# Side-chain swaps in a minibinder against a halobacterial glycosylase-like protein

The starting design was an 85-residue helical minibinder that sat with its first and fourth helices against a uracil-DNA glycosylase-like domain-containing protein from Halobacteria. All structures and binding outcomes here came from computational prediction, and none was measured.

Target sequence: MVDSAEFPDPDERLVLEPGCRRCPALAEARECIAWGAGPTDAAVMVIGEAPGAGRPPEDADDTAADPAPPVDADADDPWRGGNWTGMAFTTRHSGRRIRTLLAEAGYGDDAYYTNAVKCFPEGDDGSNREPTEQERANCRPHLQTEIERIDPDVLVPAGKHAAASTFVLADLTLDGFLDTVLDPVDSPEIDPAILPILHPSYQDVWIARLGYEHDEYVAAIGDALDRLTGE

Starting design: HSSFSSSEEGLLELDEDQIERLYRAIEKIIRERIKKGEPPNMDEILEAVKEEDEDFAEIIKKLTEEELRKFFENVLEEVKDDLNQ

Backbone model:
Amino acid sequence: MVDSAEFPDPDERLVLEPGCRRCPALAEARECIAWGAGPTDAAVMVIGEAPGAGRPPEDADDTAADPAPPVDADADDPWRGGNWTGMAFTTRHSGRRIRTLLAEAGYGDDAYYTNAVKCFPEGDDGSNREPTEQERANCRPHLQTEIERIDPDVLVPAGKHAAASTFVLADLTLDGFLDTVLDPVDSPEIDPAILPILHPSYQDVWIARLGYEHDEYVAAIGDALDRLTGE
Amino acid sequence: HSSFSSSEEGLLELDEDQIERLYRAIEKIIRERIKKGEPPNMDEILEAVKEEDEDFAEIIKKLTEEELRKFFENVLEEVKDDLNQ
Repeated sequence: MVDSAEFPDPDERLVLEPGCRRCPALAEARECIAWGAGPTDAAVMVIGEAPGAGRPPEDADDTAADPAPPVDADADDPWRGGNWTGMAFTTRHSGRRIRTLLAEAGYGDDAYYTNAVKCFPEGDDGSNREPTEQERANCRPHLQTEIERIDPDVLVPAGKHAAASTFVLADLTLDGFLDTVLDPVDSPEIDPAILPILHPSYQDVWIARLGYEHDEYVAAIGDALDRLTGE
Repeated sequence: HSSFSSSEEGLLELDEDQIERLYRAIEKIIRERIKKGEPPNMDEILEAVKEEDEDFAEIIKKLTEEELRKFFENVLEEVKDDLNQ
């Protein structure tokens, strides 16, 4: 039986620029801006790539507001993804997976969750696309502000794109993402250490190839976080 | 210590970009099939993915049967969550 992660507290949502339109294509496609959320004194900051399209509420009407207001967190099933909830890592499958993984590693109450890009990047067919490098660059000052305000001990980028965005802040180049997984990096350009982890949607391909059982992978994350936070 | 004990990963012909591209291709076709009211069948969807771009056949060859099933099931569950299915 898997205890589900608790849905994040909307009062912990950190809105940095309420009407941000730095990325015109994303502003046209998005519903909400998916801001970071979590304790203001979190020791760990988990960083994803970008929100997906998410799951609209069953009775959603079109709205003219830009960004749309976040849907009610008290709804029957609030796990709709940041494009609707306004908060990172709130999808029912992958958002709960990463939060459960951090809780199992011992950091369930000590993690702030965000994305490198805060707005849903819509592809030509309405599906998810990768943010462009310009869209990443446009949004990077927000990530920098989040790091300054939360002041975490450790940045935990989940997946290659989040790791690459984080490495830019450290004035580093990501070279061979799978080689960096669970290998902490320090840089004089930023205070927190960087601990890359696998993307929750792809991790099942890689965990065994990296030499872990699932429980060993989670324990290795916890052990690394303990060392990096001084636990 | 990342060296030989993870040797199969060190011999990887598969990288994160290829897995991401495969994910997005499968996701797209699952969404199309669900929109048409068609049940998502793994073998049919993987064949459609290969027909769109032969590069996907090469990526799929690099996965074991178990890895491919787990990967497909995860994509399906994430799409079903998005579509409230």

Binder Leu14, Ile19, Tyr23 and Phe71 covered a patch formed by target Tyr202, Val205 and Trp206. Around it, binder Asp17 paired with target Lys160, and binder Glu67 with target Arg209. Binder Glu20 lay near target Glu49 and Glu130, while the far end of helix 4 reached target Arg55, Arg92 and His93. Each mutant was compared with the working design, the best so far, which was initially this one.

## Mutant 1

Swapping binder Glu67 to Met and Glu77 to Asp was predicted to be deleterious. Met67 lay against target Val205 but could not replace the salt bridge to target Arg209, while Asp77 made firmer contact with target His93. The binder shifted, and the lost charge pair may have outweighed the new packing.

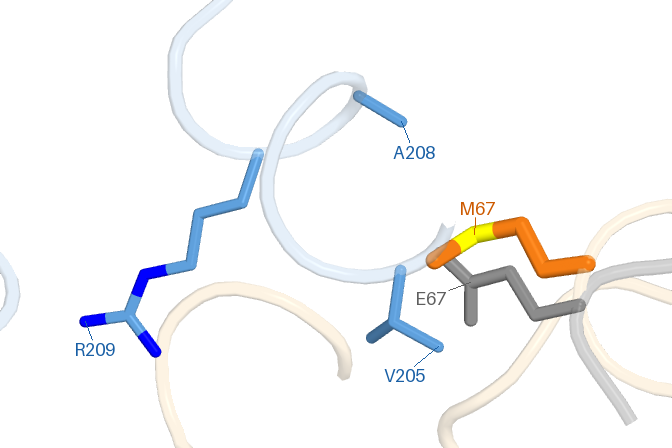
Binder Glu67 to Met beside target Val205, Ala208 and Arg209, with the old side chain gray, the new one orange and target residues blue. In every panel, a dashed line is a polar contact in that particular model; the discussion ignores those that don't recur across predictions.

## Mutant 2

With binder Glu16 to Gly and Glu20 to Ala, the modelled interface deteriorated sharply. Glu16 had rested on target Lys160 and Phe177 and hydrogen-bonded to target Trp206, contacts that glycine could not keep. Ala20 removed an acid from acidic surroundings but gave up a hydrogen bond to target His161. Helix 1 probably lost too much support, and the binder moved.

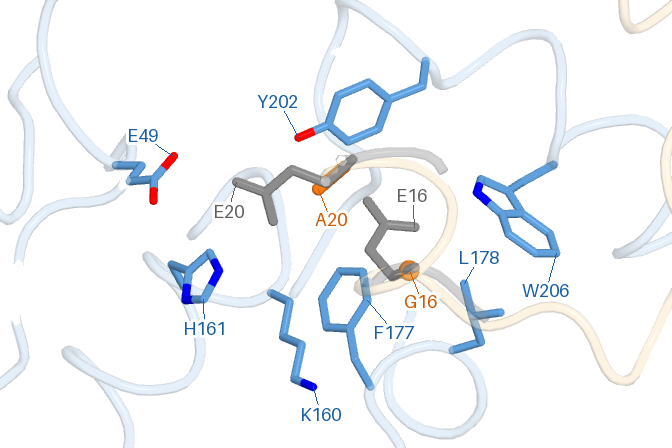
Binder Glu16 to Gly and Glu20 to Ala near target Lys160, His161, Phe177, Tyr202 and Trp206.

## Mutant 3

Binder Arg24 to Asn with Leu63 to Lys came out far behind in the prediction. Arg24 had hydrogen-bonded to the backbone of target Asn128, and Leu63 had grazed target Val205 and Arg209. Asparagine may have been too short, or lysine repelled by Arg209, but the mutant could not be placed reliably enough to tell.

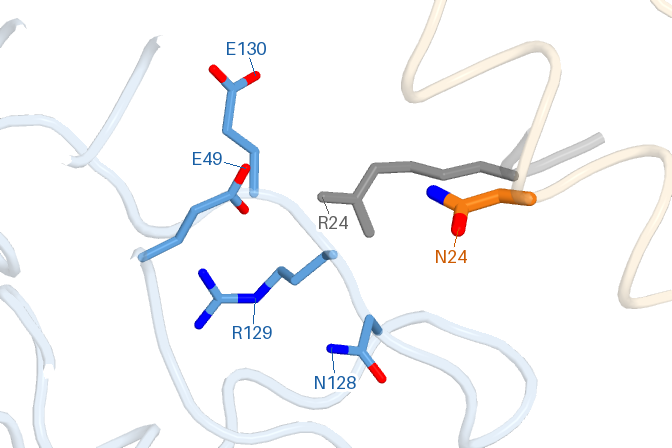
Binder Arg24 to Asn near target Glu49, Asn128, Arg129 and Glu130.

## Mutant 4

Changing binder Phe71 to Lys and Asn74 to Ala gave what was expected to be a much weaker binder. Lys71 traded hydrophobic contact with target Val205 for a hydrogen bond to the backbone of target Ser201. Ala74 lost asparagine's hydrogen bonds to target His93, Arg97 and Ser201. The binder shifted, and either loss could have been responsible.

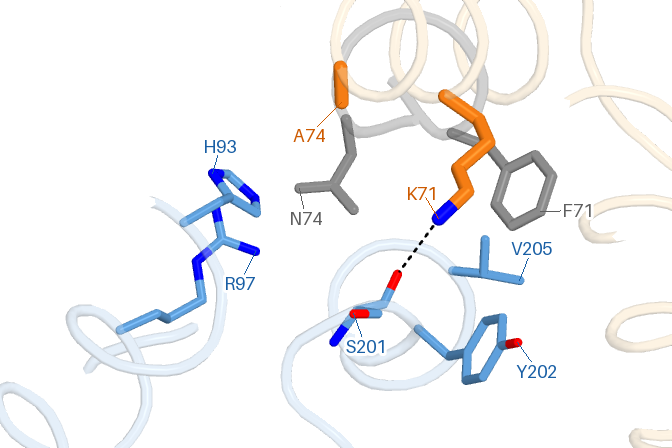
Binder Phe71 to Lys and Asn74 to Ala beside target His93, Arg97, Ser201 and Val205.

## Mutant 5

The mutant with binder Glu9 to Ser and Glu67 to Pro was predicted to bind more weakly. Position 9 lost only a glancing contact. Pro67 gave up the salt bridge to target Arg209 and merely brushed target Asp204 as the binder moved. Proline may also have disturbed helix 4.

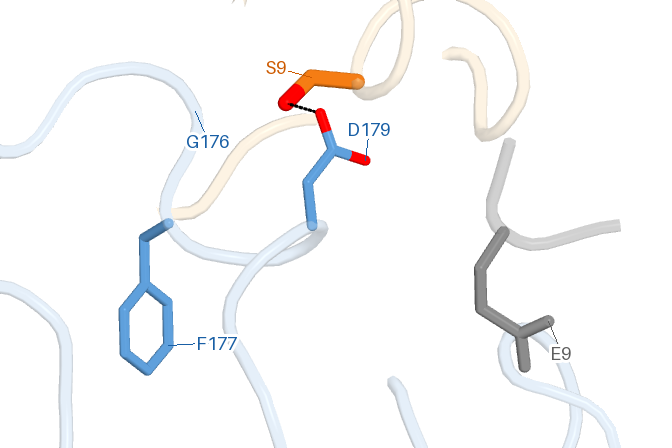
Binder Glu9 to Ser near target Gly176, Phe177 and Asp179, with the old binder overlaid on the new pose.

## Mutant 6

Binder Leu12 to Lys and Asp81 to Gln were together predicted to be neutral. Position 12 lost a faint contact with target Arg209. Gln81 gave up the salt bridge to target Arg92 but still lay against it and kept the hydrogen bonds to target Arg55 and His93, suggesting that this charge was dispensable. Neither swap was kept.

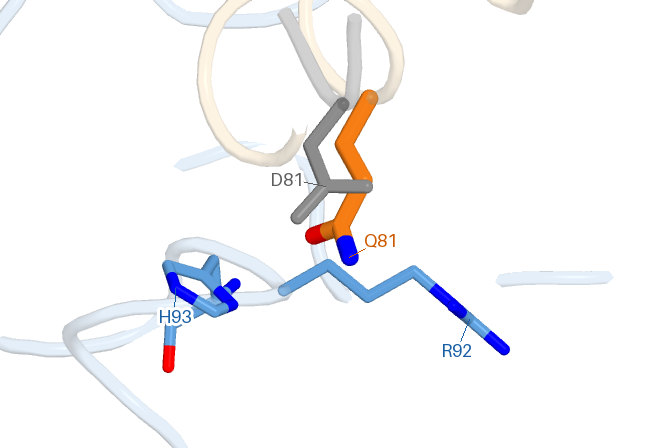
Binder Asp81 to Gln beside target Arg92 and His93.

## Mutant 7

With binder Leu11 to Arg and Pro39 to Lys, the modelled interface improved. Arg11 only skimmed target Arg209, and Lys39, like the proline, made no lasting contact. Elsewhere, binder Glu16 settled against target Tyr202, and binder Asp81 lost its hydrogen bond to target His93. These contacts did not explain the gain. Both swaps entered the working design.

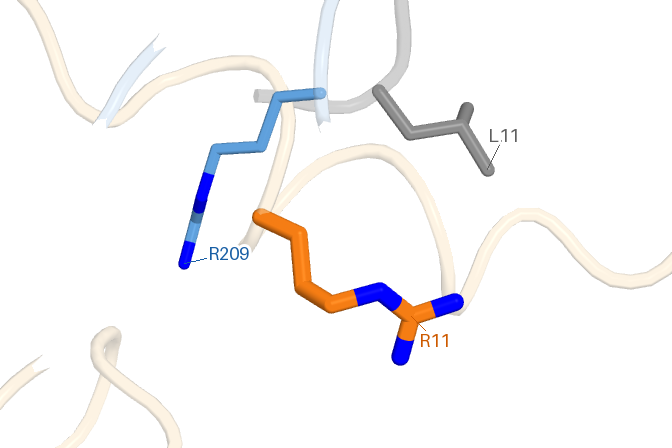
Binder Leu11 to Arg near target Arg209, with the old binder overlaid on the new pose.

## Mutant 8

Swapping binder Glu67 to Lys and Glu78 to Arg was predicted to be strongly deleterious. Glu67 had paired with target Arg209, while Glu78 had touched target His93 and hydrogen-bonded to target Ser201. No dependable binding position emerged, plausibly because both charge reversals set positive side chains against arginine-rich parts of the target.

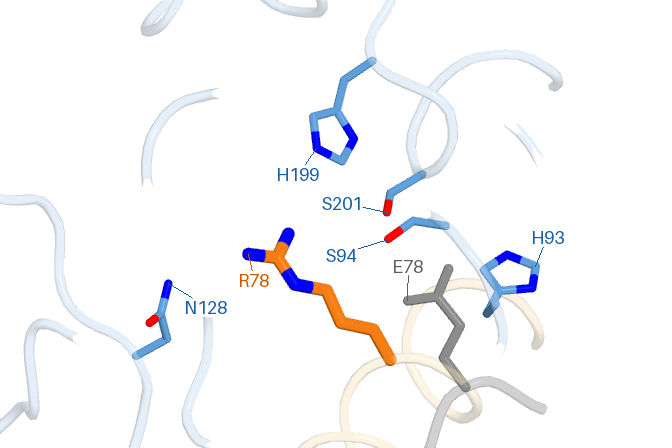
Binder Glu78 to Arg near target His93, Ser94 and Ser201.

## Mutant 9

Binder Glu16 to Trp with Ile19 to Val came out about level in the prediction. Trp16 lost the hydrogen bond to target Trp206 but spread over a broader surface, including target Leu178, Leu198 and His199. The shorter Val19 no longer reached target Tyr202, and binder Asp17 drew away from target Lys160. Gains and losses may have cancelled, and the working design stayed unchanged.

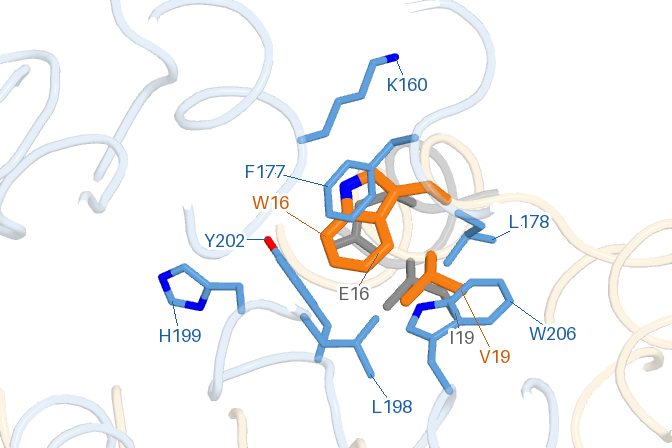
Binder Glu16 to Trp and Ile19 to Val among target Lys160, Phe177, Leu178, Tyr202 and Trp206.

## Mutant 10

The mutant with binder Glu16 to Gly and Lys28 to Gly was predicted to bind far more weakly. Gly16 lost contact with target Phe177 and Tyr202 and the hydrogen bond to target Trp206, while binder Ile19 left target Val205. Lys28 had only grazed target Asp125. The empty space at 16 was a likely cause, though the flexible glycines could also have loosened helix 1.

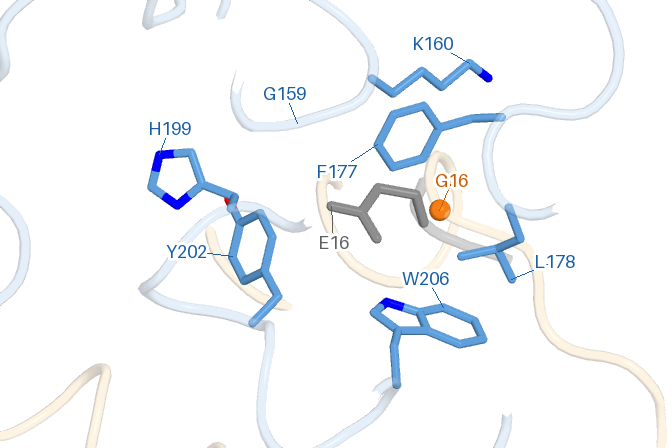
Binder Glu16 to Gly near target Lys160, Phe177, Tyr202 and Trp206.

## Mutant 11

After binder Asp15 to Ile and Glu67 to Val, the modelled interface deteriorated severely. Ile15 gained packing on target Trp206, and Val67 on target Val205, but the salt bridge to target Arg209 vanished. As the binder shifted, its Leu14 and Glu16 lost their packing and hydrogen bond, respectively, with Trp206. The new hydrophobic contacts apparently could not compensate.

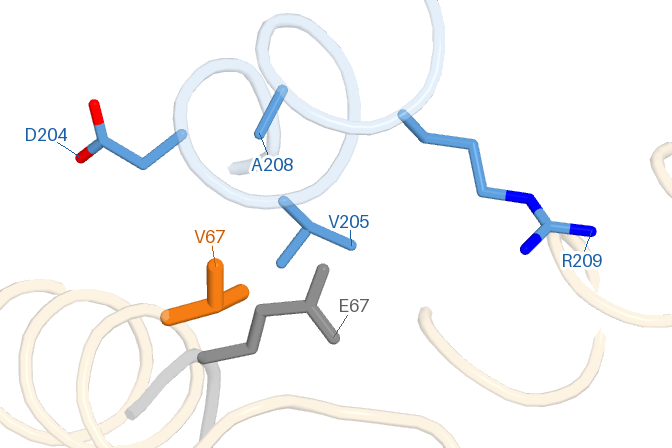
Binder Glu67 to Val beside target Asp204, Val205 and Arg209.

## Mutant 12

Binder Glu20 to Asp with Glu67 to Tyr was expected to make a far weaker binder. The model found no trustworthy placement, so any cause was conjecture. Asp20 kept a negative charge at a position near target Glu49 and Glu130, with less reach toward target His161. Tyr67 lacked the charge to pair with target Arg209.

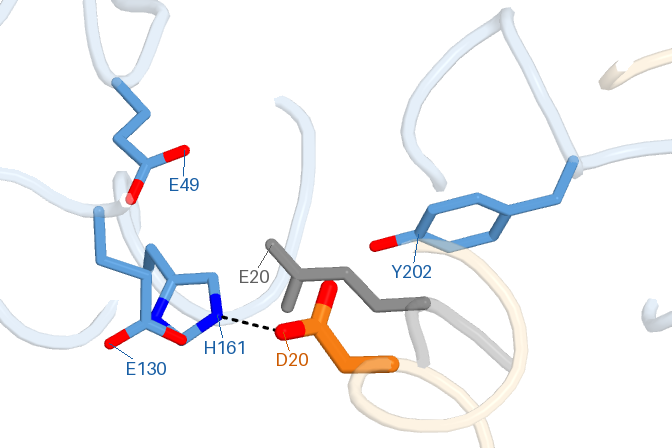
Binder Glu20 to Asp near target Glu49, Glu130, His161 and Tyr202.

## Mutant 13

Swapping binder Arg11 to Lys and Leu63 to Asn left the mutant far behind in the prediction. Lys11 lost a marginal contact with target Arg209, while Asn63 gained a hydrogen bond to it. However, binder Glu16 and Ile19 both came off target Tyr202. Since Leu63 had hardly touched the target, it may have mattered by supporting the binder's fold.

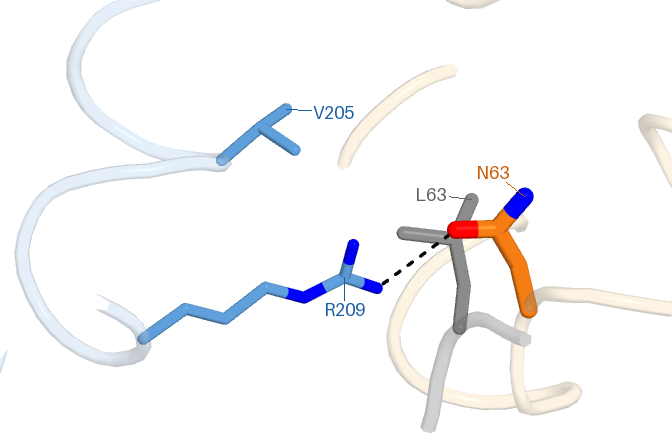
Binder Leu63 to Asn beside target Val205 and Arg209.

## Mutant 14

Binder Glu16 to Tyr with Ile19 to Val left predicted binding essentially unchanged. Tyr16 nestled among target Lys160, Phe177, Leu178, Tyr202 and Trp206 without glutamate's hydrogen bond, while Val19 lost target Val205. As with tryptophan, a ring fitted at 16, but the accompanying valine may have masked any benefit. The swaps were not retained.

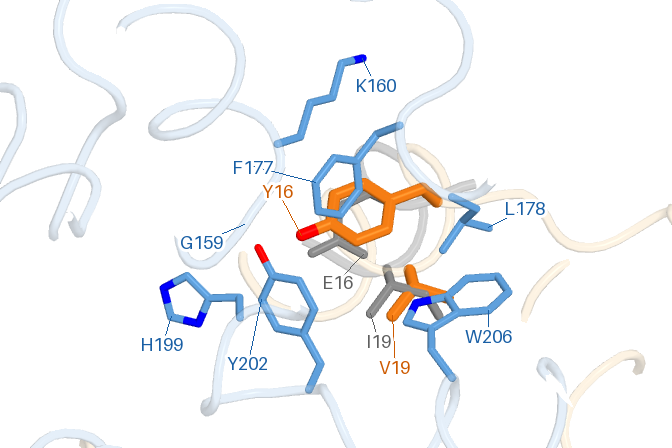
Binder Glu16 to Tyr and Ile19 to Val among target Lys160, Phe177, Leu178, Tyr202 and Trp206.

## Mutant 15

The mutant with binder Glu20 to Arg and Arg24 to Tyr was predicted to bind much more tightly. Arg20 replaced a like-charge encounter with a salt bridge to target Glu130 and kept the hydrogen bond to target His161. Tyr24 lost arginine's bond to the target backbone but lay along target Asn128, Arg129 and Glu130 and hydrogen-bonded to target Glu49. Further along, binder Glu27 bonded to target Asn128, and binder Lys28 paired with target Asp124.

Better charge matching and broader packing probably both helped, though neither swap was tested alone. Both entered the working design.

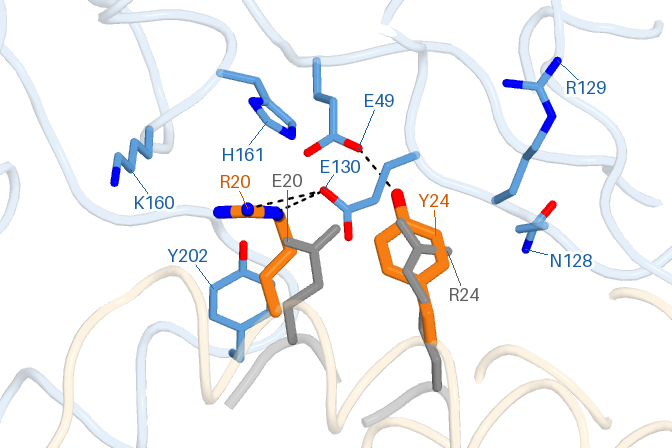
Binder Glu20 to Arg and Arg24 to Tyr beside target Glu49, Asn128, Arg129, Glu130 and His161.

## The final design

Mutant 15 was the best overall, carrying Leu11 to Arg, Glu20 to Arg, Arg24 to Tyr and Pro39 to Lys. Its interface was confidently modelled, and it came out far ahead of the starting design in the prediction.

Final design: HSSFSSSEEGRLELDEDQIRRLYYAIEKIIRERIKKGEKPNMDEILEAVKEEDEDFAEIIKKLTEEELRKFFENVLEEVKDDLNQ

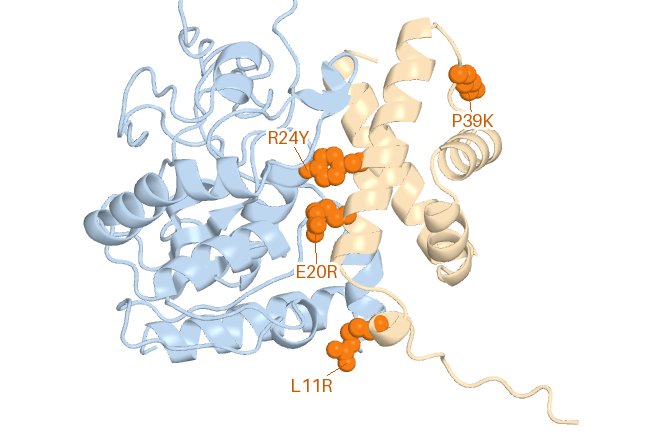
The final complex, with the target pale blue, the binder pale orange and side chains differing from the start as orange spheres.

## What the target wants from a binder

Because swaps came in pairs, preferences at single positions remained inferences. The predictions favored hydrophobic side chains at binder positions 14, 19, 23 and 71, covering target Tyr202, Val205 and Trp206. Beside that patch, they favored a long positive residue at binder position 20 and a hydrogen-bonding aromatic at 24, facing target Glu130 and Glu49.

They also favored an acid at binder position 67 opposite target Arg209, since every mutant lacking it fell behind. Binder position 16 appeared to need a substantial side chain, with Glu, Trp and Tyr all accommodated. Binder Asp17 and Glu78 supplied polar contacts to target Lys160 and Ser94 in the final model, while position 81 tolerated a neutral amide.

The changes to avoid, on these predictions, were glycine in binder helix 1, short side chains at 20 and 24, polar replacements for Leu63 or Phe71, and positive charges at 67 and 78.